# Mutational analysis of a nanobody against a YlxR domain-containing protein

The target is a YlxR domain-containing protein: MPIQTNKRQRTCIACGATQQKGAFHRIVRTAEGAAAFDPTGRAAGRGAYVCAGACLAAAKKTRKLERALRCKVTDQDYERLAREIALVEAPGRNEE

The starting nanobody, numbered sequentially along its chain: EVQLLESGGGEVQPGGSLRLSCAASGFTGIILAMSWYRQAPGKQREWVSTINYHGLTHYAESVKGRFTISRDNAKNTLYLQMSSLRAEDTAVYYCAALIAEGDLSNLPDLTFESYWGQGTLVTVKP

Modelled complex:
């Protein structure tokens, strides 16, 4: 049974790790019902958190993002979200 | 147009300190993360440090404990405080930024672009 406190902690939907909010990447359901990466963590709407892009890929297999956001999330959505998160983690790292 | 302008490079003795700055201007969106990279003569560019939107920092193992990344959001300026400098730290240091462009109230329309500065030379005398 996960234990949550009232301090600004969040849990990764894939691996269950719990850390302060800013340590994770937030994905939100938009007003139009689509999943979008929330790069500042401040967008309105139902949100879900992942540690890293690898955790998002793991969540894809179990549909955890759809369940957390209560919306349809396509394979293309998962791929776009993973790319966006990777760019934020290290600007410029993938360039030669 | 987006510009990243590094400054603060120079010559220093081993064990010395320098502070690098990177001023960002000309962008229309939000800086999501900024990094320092360096490239020594004849070597590949290597990652040094990143600070994300929430202020969390990460460092290459070779600089941990000696370098500190920070930023001043009011000035849109990234800093790298370097101390205990060694000859192996001699390199051109580059600033990189990931900038989200578009309307943050319409997340699906955001685009993410990386930008680079032109570099500032740090020389640690042998």
């Amino acid at each position: 049974m996960p234990i949550q406190t009232n301090k600004r902690q969040r849990t990764c939907i894939a691996c269950g790790a719990t850390q302060q909010k800013g340590a994770f990447h937030r994905i939100v359901r938009t007003a139009e019902g689509a999943a979008a990466f929330d790069p500042t963590g401040r967008a309105a709407g139902r949100g879900a958190y992942v540690c890293a892009g690898a955790c998002l890929a793991a969540a894809k297999k179990t549909r955890k993002l759809e369940r957390a956001l209560r919306c349809k999330v396509t394979d293309q959505d998962y791929e776009r979200l993973a790319r966006e998160i990777a760019l934020v983690e290290a600007p410029g790292r993938n360039e030669e | 147009e987006v510009q990243l302008l590094e400054s603060g490079g120079g010559e220093v003795q081993p064990g010395g300190s320098l502070r690098l700055s990177c001023a960002a201007s000309g962008f229309t969106g939000i800086i999501l993360a900024m990094s320092w990279y360096r490239q020594a003569p004849g070597k590949q560019r290597e990652w040094v440090s990143t600070i994300n939107y929430h202020g969390l920092t990460h460092y290459a193992e070779s600089v941990k404990g000696r370098f500190t990344i920070s930023r001043d959001n009011a000035k849109n300026t990234l800093y790298l405080q370097m101390s205990s400098l060694r000859a192996e730290d001699t390199a051109v240091y580059y600033c990189a930024a990931l900038i989200a462009e578009g309307d943050l109230s319409n997340l699906p329309d955001l685009t993410f672009e990386s930008y680079w500065g032109q570099g500032t030379l740090v020389t640690v005398k042998p």

No experiment stands behind these structures or binding outcomes; all are computed predictions.

1. The first variant carries the binder mutations p.Tyr53Gln and p.Phe112Arg, and the predicted verdict is a greatly impaired binder. In the starting design, Tyr53 in CDR2 rests on target Thr40, and Phe112 in CDR3 lies against target Phe37, Pro39 and Glu84. The variant has no reliable pose. A charge probably suits this largely nonpolar patch poorly, though either mutation could be responsible.

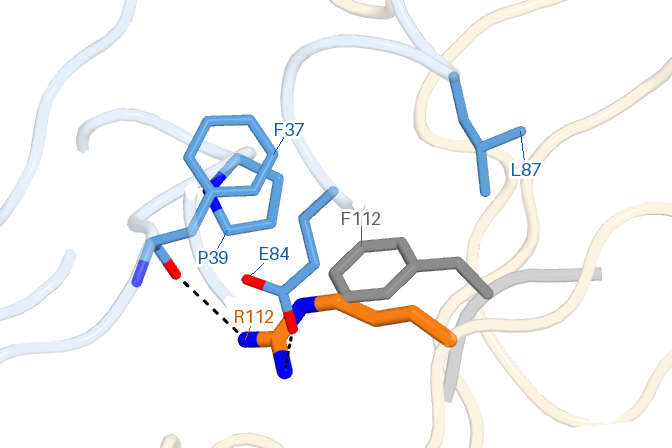
The p.Phe112Arg site, with the old side chain gray, the new one orange, and target Phe37, Pro39, Glu84 and Leu87 blue. In every panel, a dashed line is a polar contact in that particular model; only those that persist from model to model count as bonds in the text.

2. The pair p.His58Arg and p.Phe112Trp is classified as enhancing predicted affinity over the start, and this variant becomes the current lead. In CDR2, Arg58 hydrogen-bonds to the backbone of target Glu89, where histidine had no lasting contact, although it approaches the like charge of target Arg93. The larger Trp112 keeps target Phe37 and Glu84 and exchanges Pro39 for Leu87 and Val88. Both the bond and the broader hydrophobic cover may contribute.

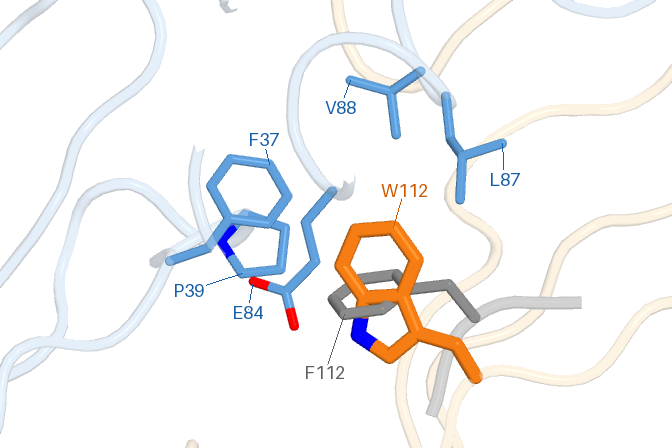
The p.Phe112Trp site with target Phe37, Pro39, Glu84, Leu87 and Val88.

3. The variant with p.Arg58Met and p.Leu98Phe is annotated as sharply lowering predicted affinity. In the current lead, Arg58 bonds to the backbone of target Glu89 and Leu98 in CDR3 touches target Leu87; the variant cannot be placed with confidence. Methionine lacks arginine's hydrogen-bond donors, and phenylalanine may crowd the target helix.

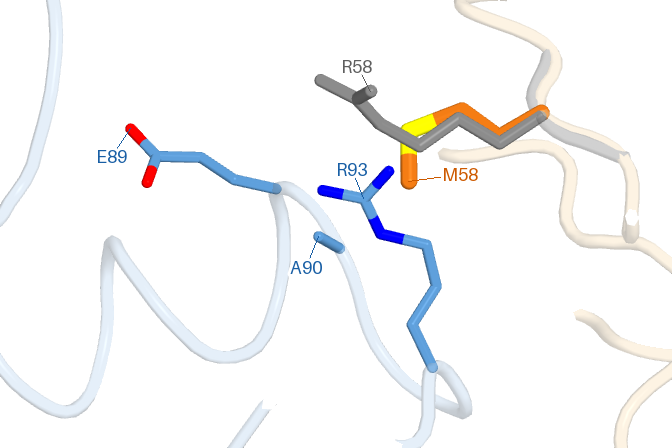
The p.Arg58Met site, laid onto the earlier pose, with target Glu89, Ala90 and Arg93.

4. With p.Pro108Leu and p.Trp112Phe, affinity is expected to stay about the same, and the current lead is kept. Binder residue 108 in CDR3 moves from target Thr30 to Ala36, while the smaller ring at 112 loses target Val88. New contacts from binder Ile30 to target Thr40 and binder Leu110 to target Pro39 may compensate.

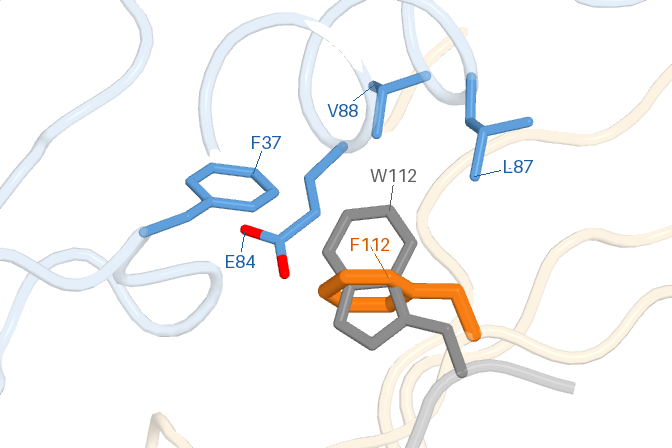
The p.Trp112Phe site with target Phe37, Glu84, Leu87 and Val88.

5. Against the current lead, p.Leu32Glu with p.Ser35Lys is computed to bind far worse. Both lie in CDR1, where Leu32 sits against target Pro39 and Val88 and Ser35 grazes target Pro91. No dependable pose emerges, plausibly because charged groups are costly to bury against these nonpolar residues.

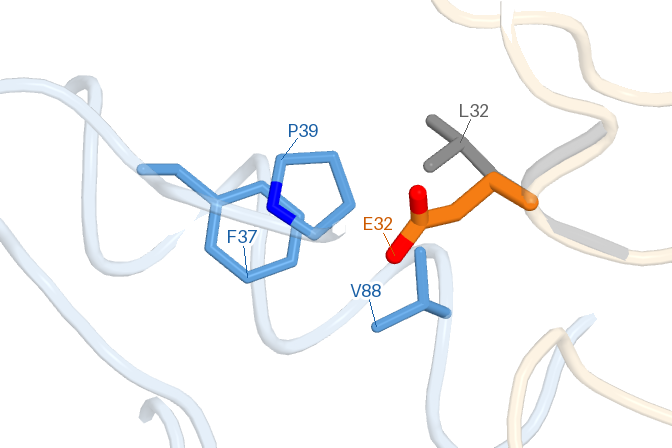
The p.Leu32Glu site, laid onto the earlier pose, with target Phe37, Pro39 and Val88.

6. The variant with p.Ala33Gln and p.His54Ser is compared with the current lead, and its predicted binding is judged better. Ala33 in CDR1 only brushes target Pro91, whereas the longer Gln33 hydrogen-bonds to the target backbone at Leu87, Val88 and Ala90. In CDR2, Ser54 gives up histidine's bond to the backbone of target Phe24 and most of its contact with target Gly22. The amide's new bonds probably outweigh that loss, and both mutations are carried forward.

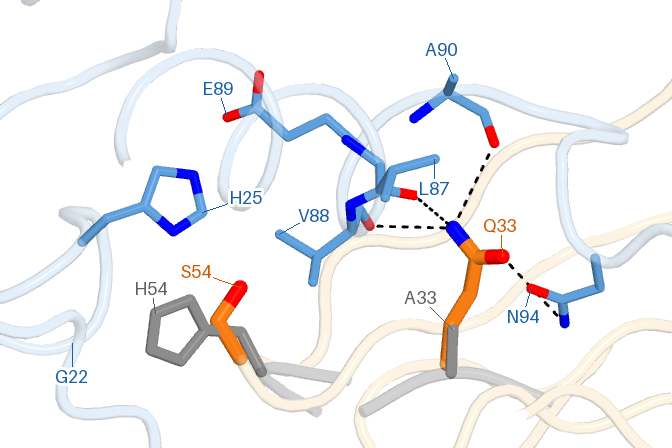
The p.Ala33Gln and p.His54Ser sites with target Gly22, Leu87, Val88 and Ala90.

7. For p.Leu32Phe with p.Ala96Lys, the predicted verdict is a roughly equivalent binder, and neither is kept. Phe32 adds target Phe37 to leucine's contacts, while binder position 96 in CDR3 has no stable contact in either form. The pose shifts and binder Gln33 loses its bonds to target Leu87 and Ala90, so gains and losses may cancel.

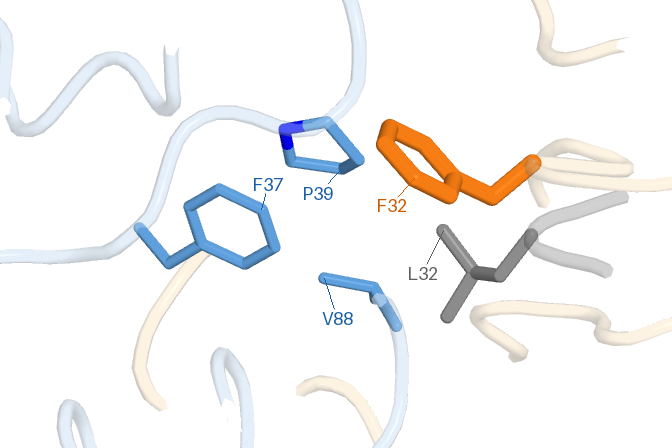
The p.Leu32Phe site with target Phe37, Pro39 and Val88.

8. The pair p.Trp112Phe and p.Ser114Thr is classified as reducing predicted affinity. In a shifted pose, Phe112 picks up target Pro39 but loses Val88, which binder Leu32 also releases. Neither serine nor threonine at CDR3 position 114 steadily engages the target, making the smaller ring the likelier cause.

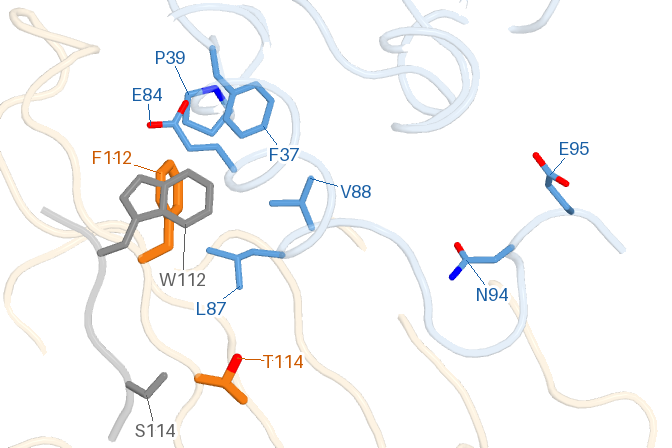
The p.Trp112Phe and p.Ser114Thr sites with target Phe37, Pro39, Val88 and Glu95.

9. The variant with p.Gln33Ala and p.Trp112Phe is annotated as greatly lowering predicted affinity. The pose moves, and Ala33 touches target Val88 and Pro91 but cannot reproduce glutamine's hydrogen bonds. Phe112 loses target Leu87 and Val88, so both mutations appear to loosen the hold on the same helix end.

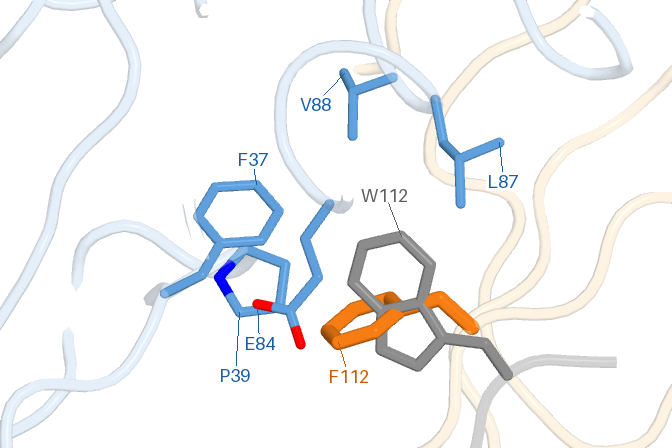
The p.Trp112Phe site with target Phe37, Pro39, Glu84, Leu87 and Val88.

10. With p.Arg58Lys and p.Ser114Pro, affinity is expected to fall steeply. In the current lead, Arg58 only skims target Glu89 and Pro91, and Ser114 has no steady partner. These contacts do not explain the result, and the variant yields no trustworthy pose. Proline may distort the CDR3 backbone.

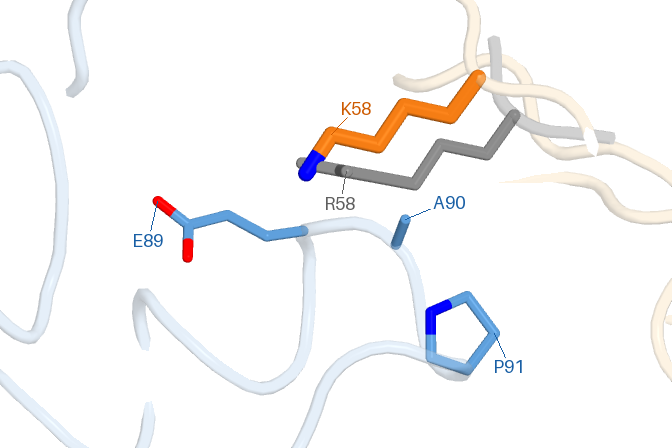
The p.Arg58Lys site with target Glu89, Ala90 and Pro91.

11. Relative to the current lead, p.Ser35Gln with p.Trp112Arg is computed to bind far worse. Ser35 has no lasting contact, but Trp112 spans target Phe37, Glu84, Leu87 and Val88. As in variant 1, no reliable pose is found, suggesting that arginine cannot replace an aromatic ring here despite the nearby glutamate.

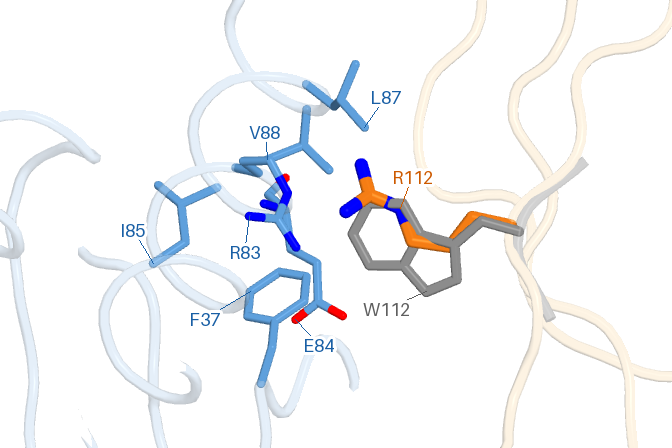
The p.Trp112Arg site, laid onto the earlier pose, with target Phe37, Glu84, Leu87 and Val88.

12. The variant with p.Ser54Arg and p.Ser114Glu is weighed against the current lead, and its modelled binding is judged better. Where serine hardly reaches target Gly22, Arg54 lies along target Ala23 and His25 and bonds to the Ala23 backbone. Previously unengaged, binder position 114 now forms a salt bridge with target Arg93. Either gain could matter, and both mutations are carried forward.

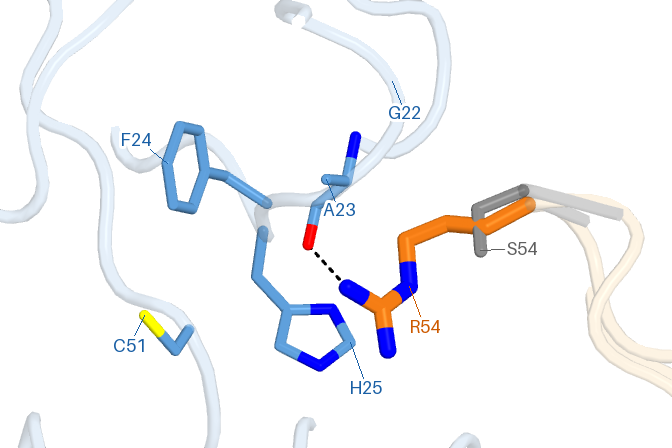
The p.Ser54Arg site with target Gly22, Ala23 and His25.

13. For p.Leu32Val with p.Arg54His, the predicted verdict is an improved binder, which becomes the current lead. Val32 keeps target Pro39 but loses Val88, and His54 leaves target Ala23 and His25 for Gly22. As the pose shifts, binder Asn52 moves its backbone-directed bond from target Val88 to Gly22, binder Tyr53 trades target His25 for Thr40, and binder Gln33 nestles against target Val88 while losing its bond to Leu87. The benefit may come from this overall reseating.

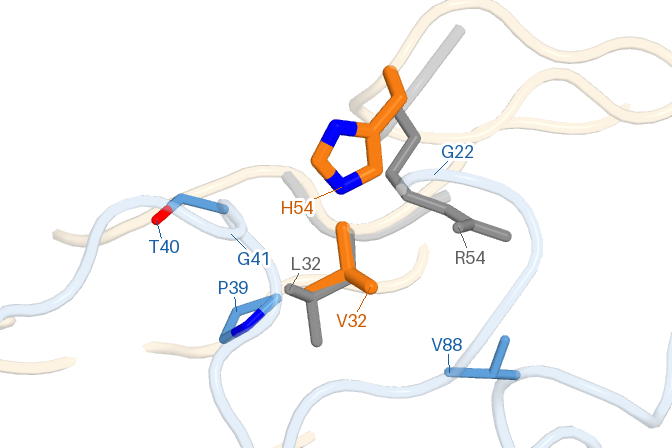
The p.Arg54His and p.Leu32Val sites, with the old binder laid onto the new pose, beside target Gly22, Pro39, Thr40 and Val88.

14. The pair p.Ser35Ala and p.Asn52Leu is classified as strongly reducing predicted affinity. Binder residue 35 grazes target Pro91 either way. In CDR2, Leu52 cannot make asparagine's bond to target Gly22 and rests on target Val88 instead. The pose shifts, and binder Tyr53, Leu56 and Arg58 lose contacts too, suggesting that Asn52 helps position this loop.

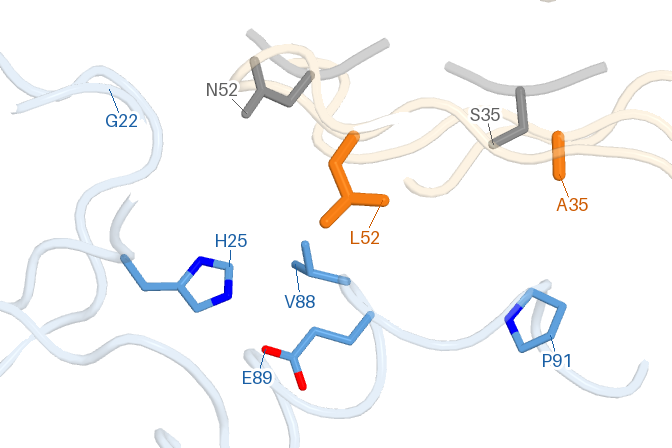
The p.Asn52Leu and p.Ser35Ala sites with target Gly22, Val88 and Pro91.

15. The variant with p.His54Arg and p.Trp112Phe is annotated as sharply lowering predicted affinity. Arg54 extends beyond target Gly22 to Ala23, Phe24, His25 and Cys51, but the pose moves and binder Asn52 loses its bond. Phe112 loses target Pro39 and Val88 and, lacking the indole NH, the hydrogen bond to target Glu84. Arginine's wider reach apparently does not repay these losses.

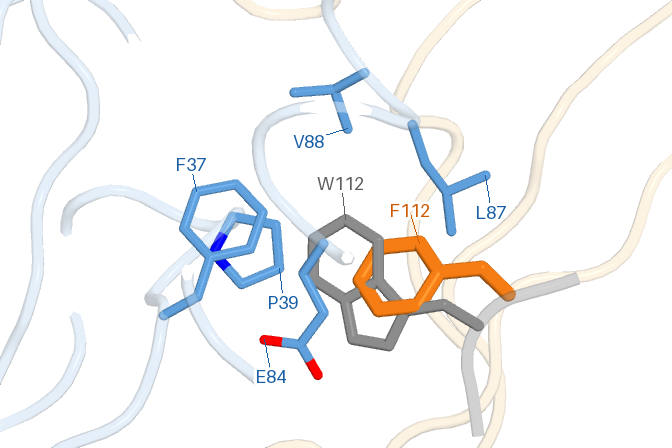
The p.Trp112Phe site with target Phe37, Pro39, Glu84, Leu87 and Val88.

16. With p.Gln33Ala and p.His54Arg, affinity is expected to drop greatly. Ala33 loses both the hydrogen bond and the packing at target Val88, while Arg54, like histidine, touches only target Gly22. The pose again shifts, breaking the bond from binder Asn52. Since arginine is accommodated in variant 12, the missing glutamine is a plausible cause, though it is not isolated.

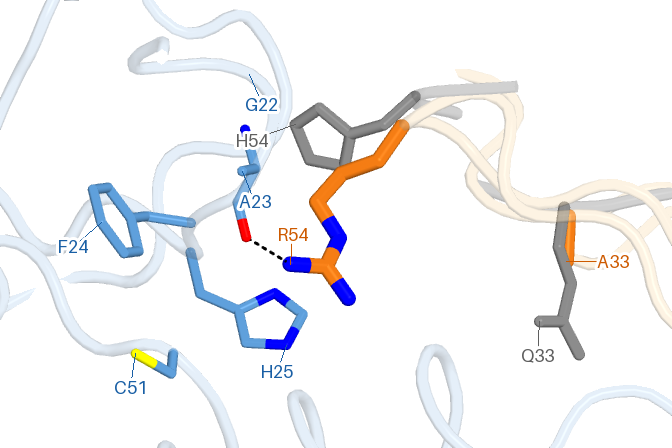
The p.His54Arg and p.Gln33Ala sites, with the old binder laid onto the new pose, beside target Gly22, Ala23 and His25.

17. Against the current lead, p.Val32Trp with p.Gln33Phe is computed to bind far worse. Trp32 keeps target Pro39 and adds packing and a backbone bond at target Val88. Phe33 touches target Val88 and Pro91 but lacks glutamine's bonding amide. Binder Asn52, Leu56 and Arg58 lose contacts, so added bulk in CDR1 may come at the expense of CDR2.

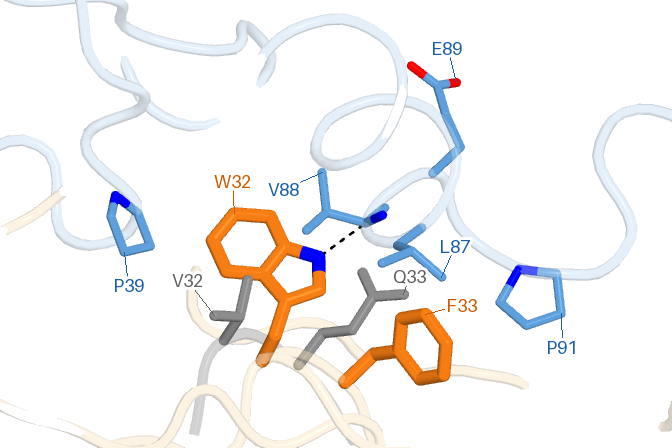
The p.Gln33Phe and p.Val32Trp sites with target Pro39, Val88 and Pro91.

Variant 13 is the best overall, with a confidently modelled interface and far better predicted binding than the start. Its net mutations are p.Leu32Val, p.Ala33Gln, p.His58Arg, p.Phe112Trp and p.Ser114Glu.

Its sequence is: EVQLLESGGGEVQPGGSLRLSCAASGFTGIIVQMSWYRQAPGKQREWVSTINYHGLTRYAESVKGRFTISRDNAKNTLYLQMSSLRAEDTAVYYCAALIAEGDLSNLPDLTWEEYWGQGTLVTVKP

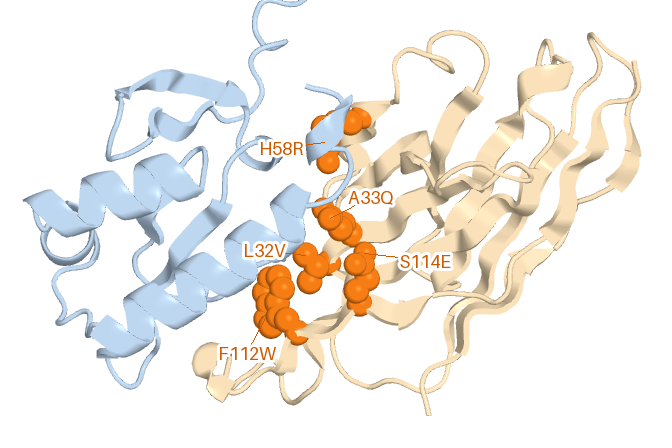
The final complex, with the target pale blue, the binder pale orange and side chains that differ from the start as orange spheres.

The predictions favor a binder that covers the target's nonpolar surface at Phe37, Pro39, Leu87 and Val88 while hydrogen-bonding to nearby backbone. On the binder, that means tryptophan at 112, which also bonds to target Glu84, supported by modest aliphatic side chains at 32 and 98. Polar side chains at binder Gln33, Asn52 and Arg58 reach the target backbone at Val88, Gly22 and Pro91, respectively. Binder Tyr53, His54 and Leu56 add packing around target Thr40, Gly22 and Ala23. Glutamate at binder position 114 is compatible, although its salt bridge is not among the final contacts.

Because the mutations come in pairs, individual preferences remain inferences. The predictions disfavor variants that put charge at binder position 32 or 112, remove the amide at 33 or 52, place large rings at both 32 and 33, or introduce proline at 114. Extra contacts at one position offer little when the rest of the interface loses its fit.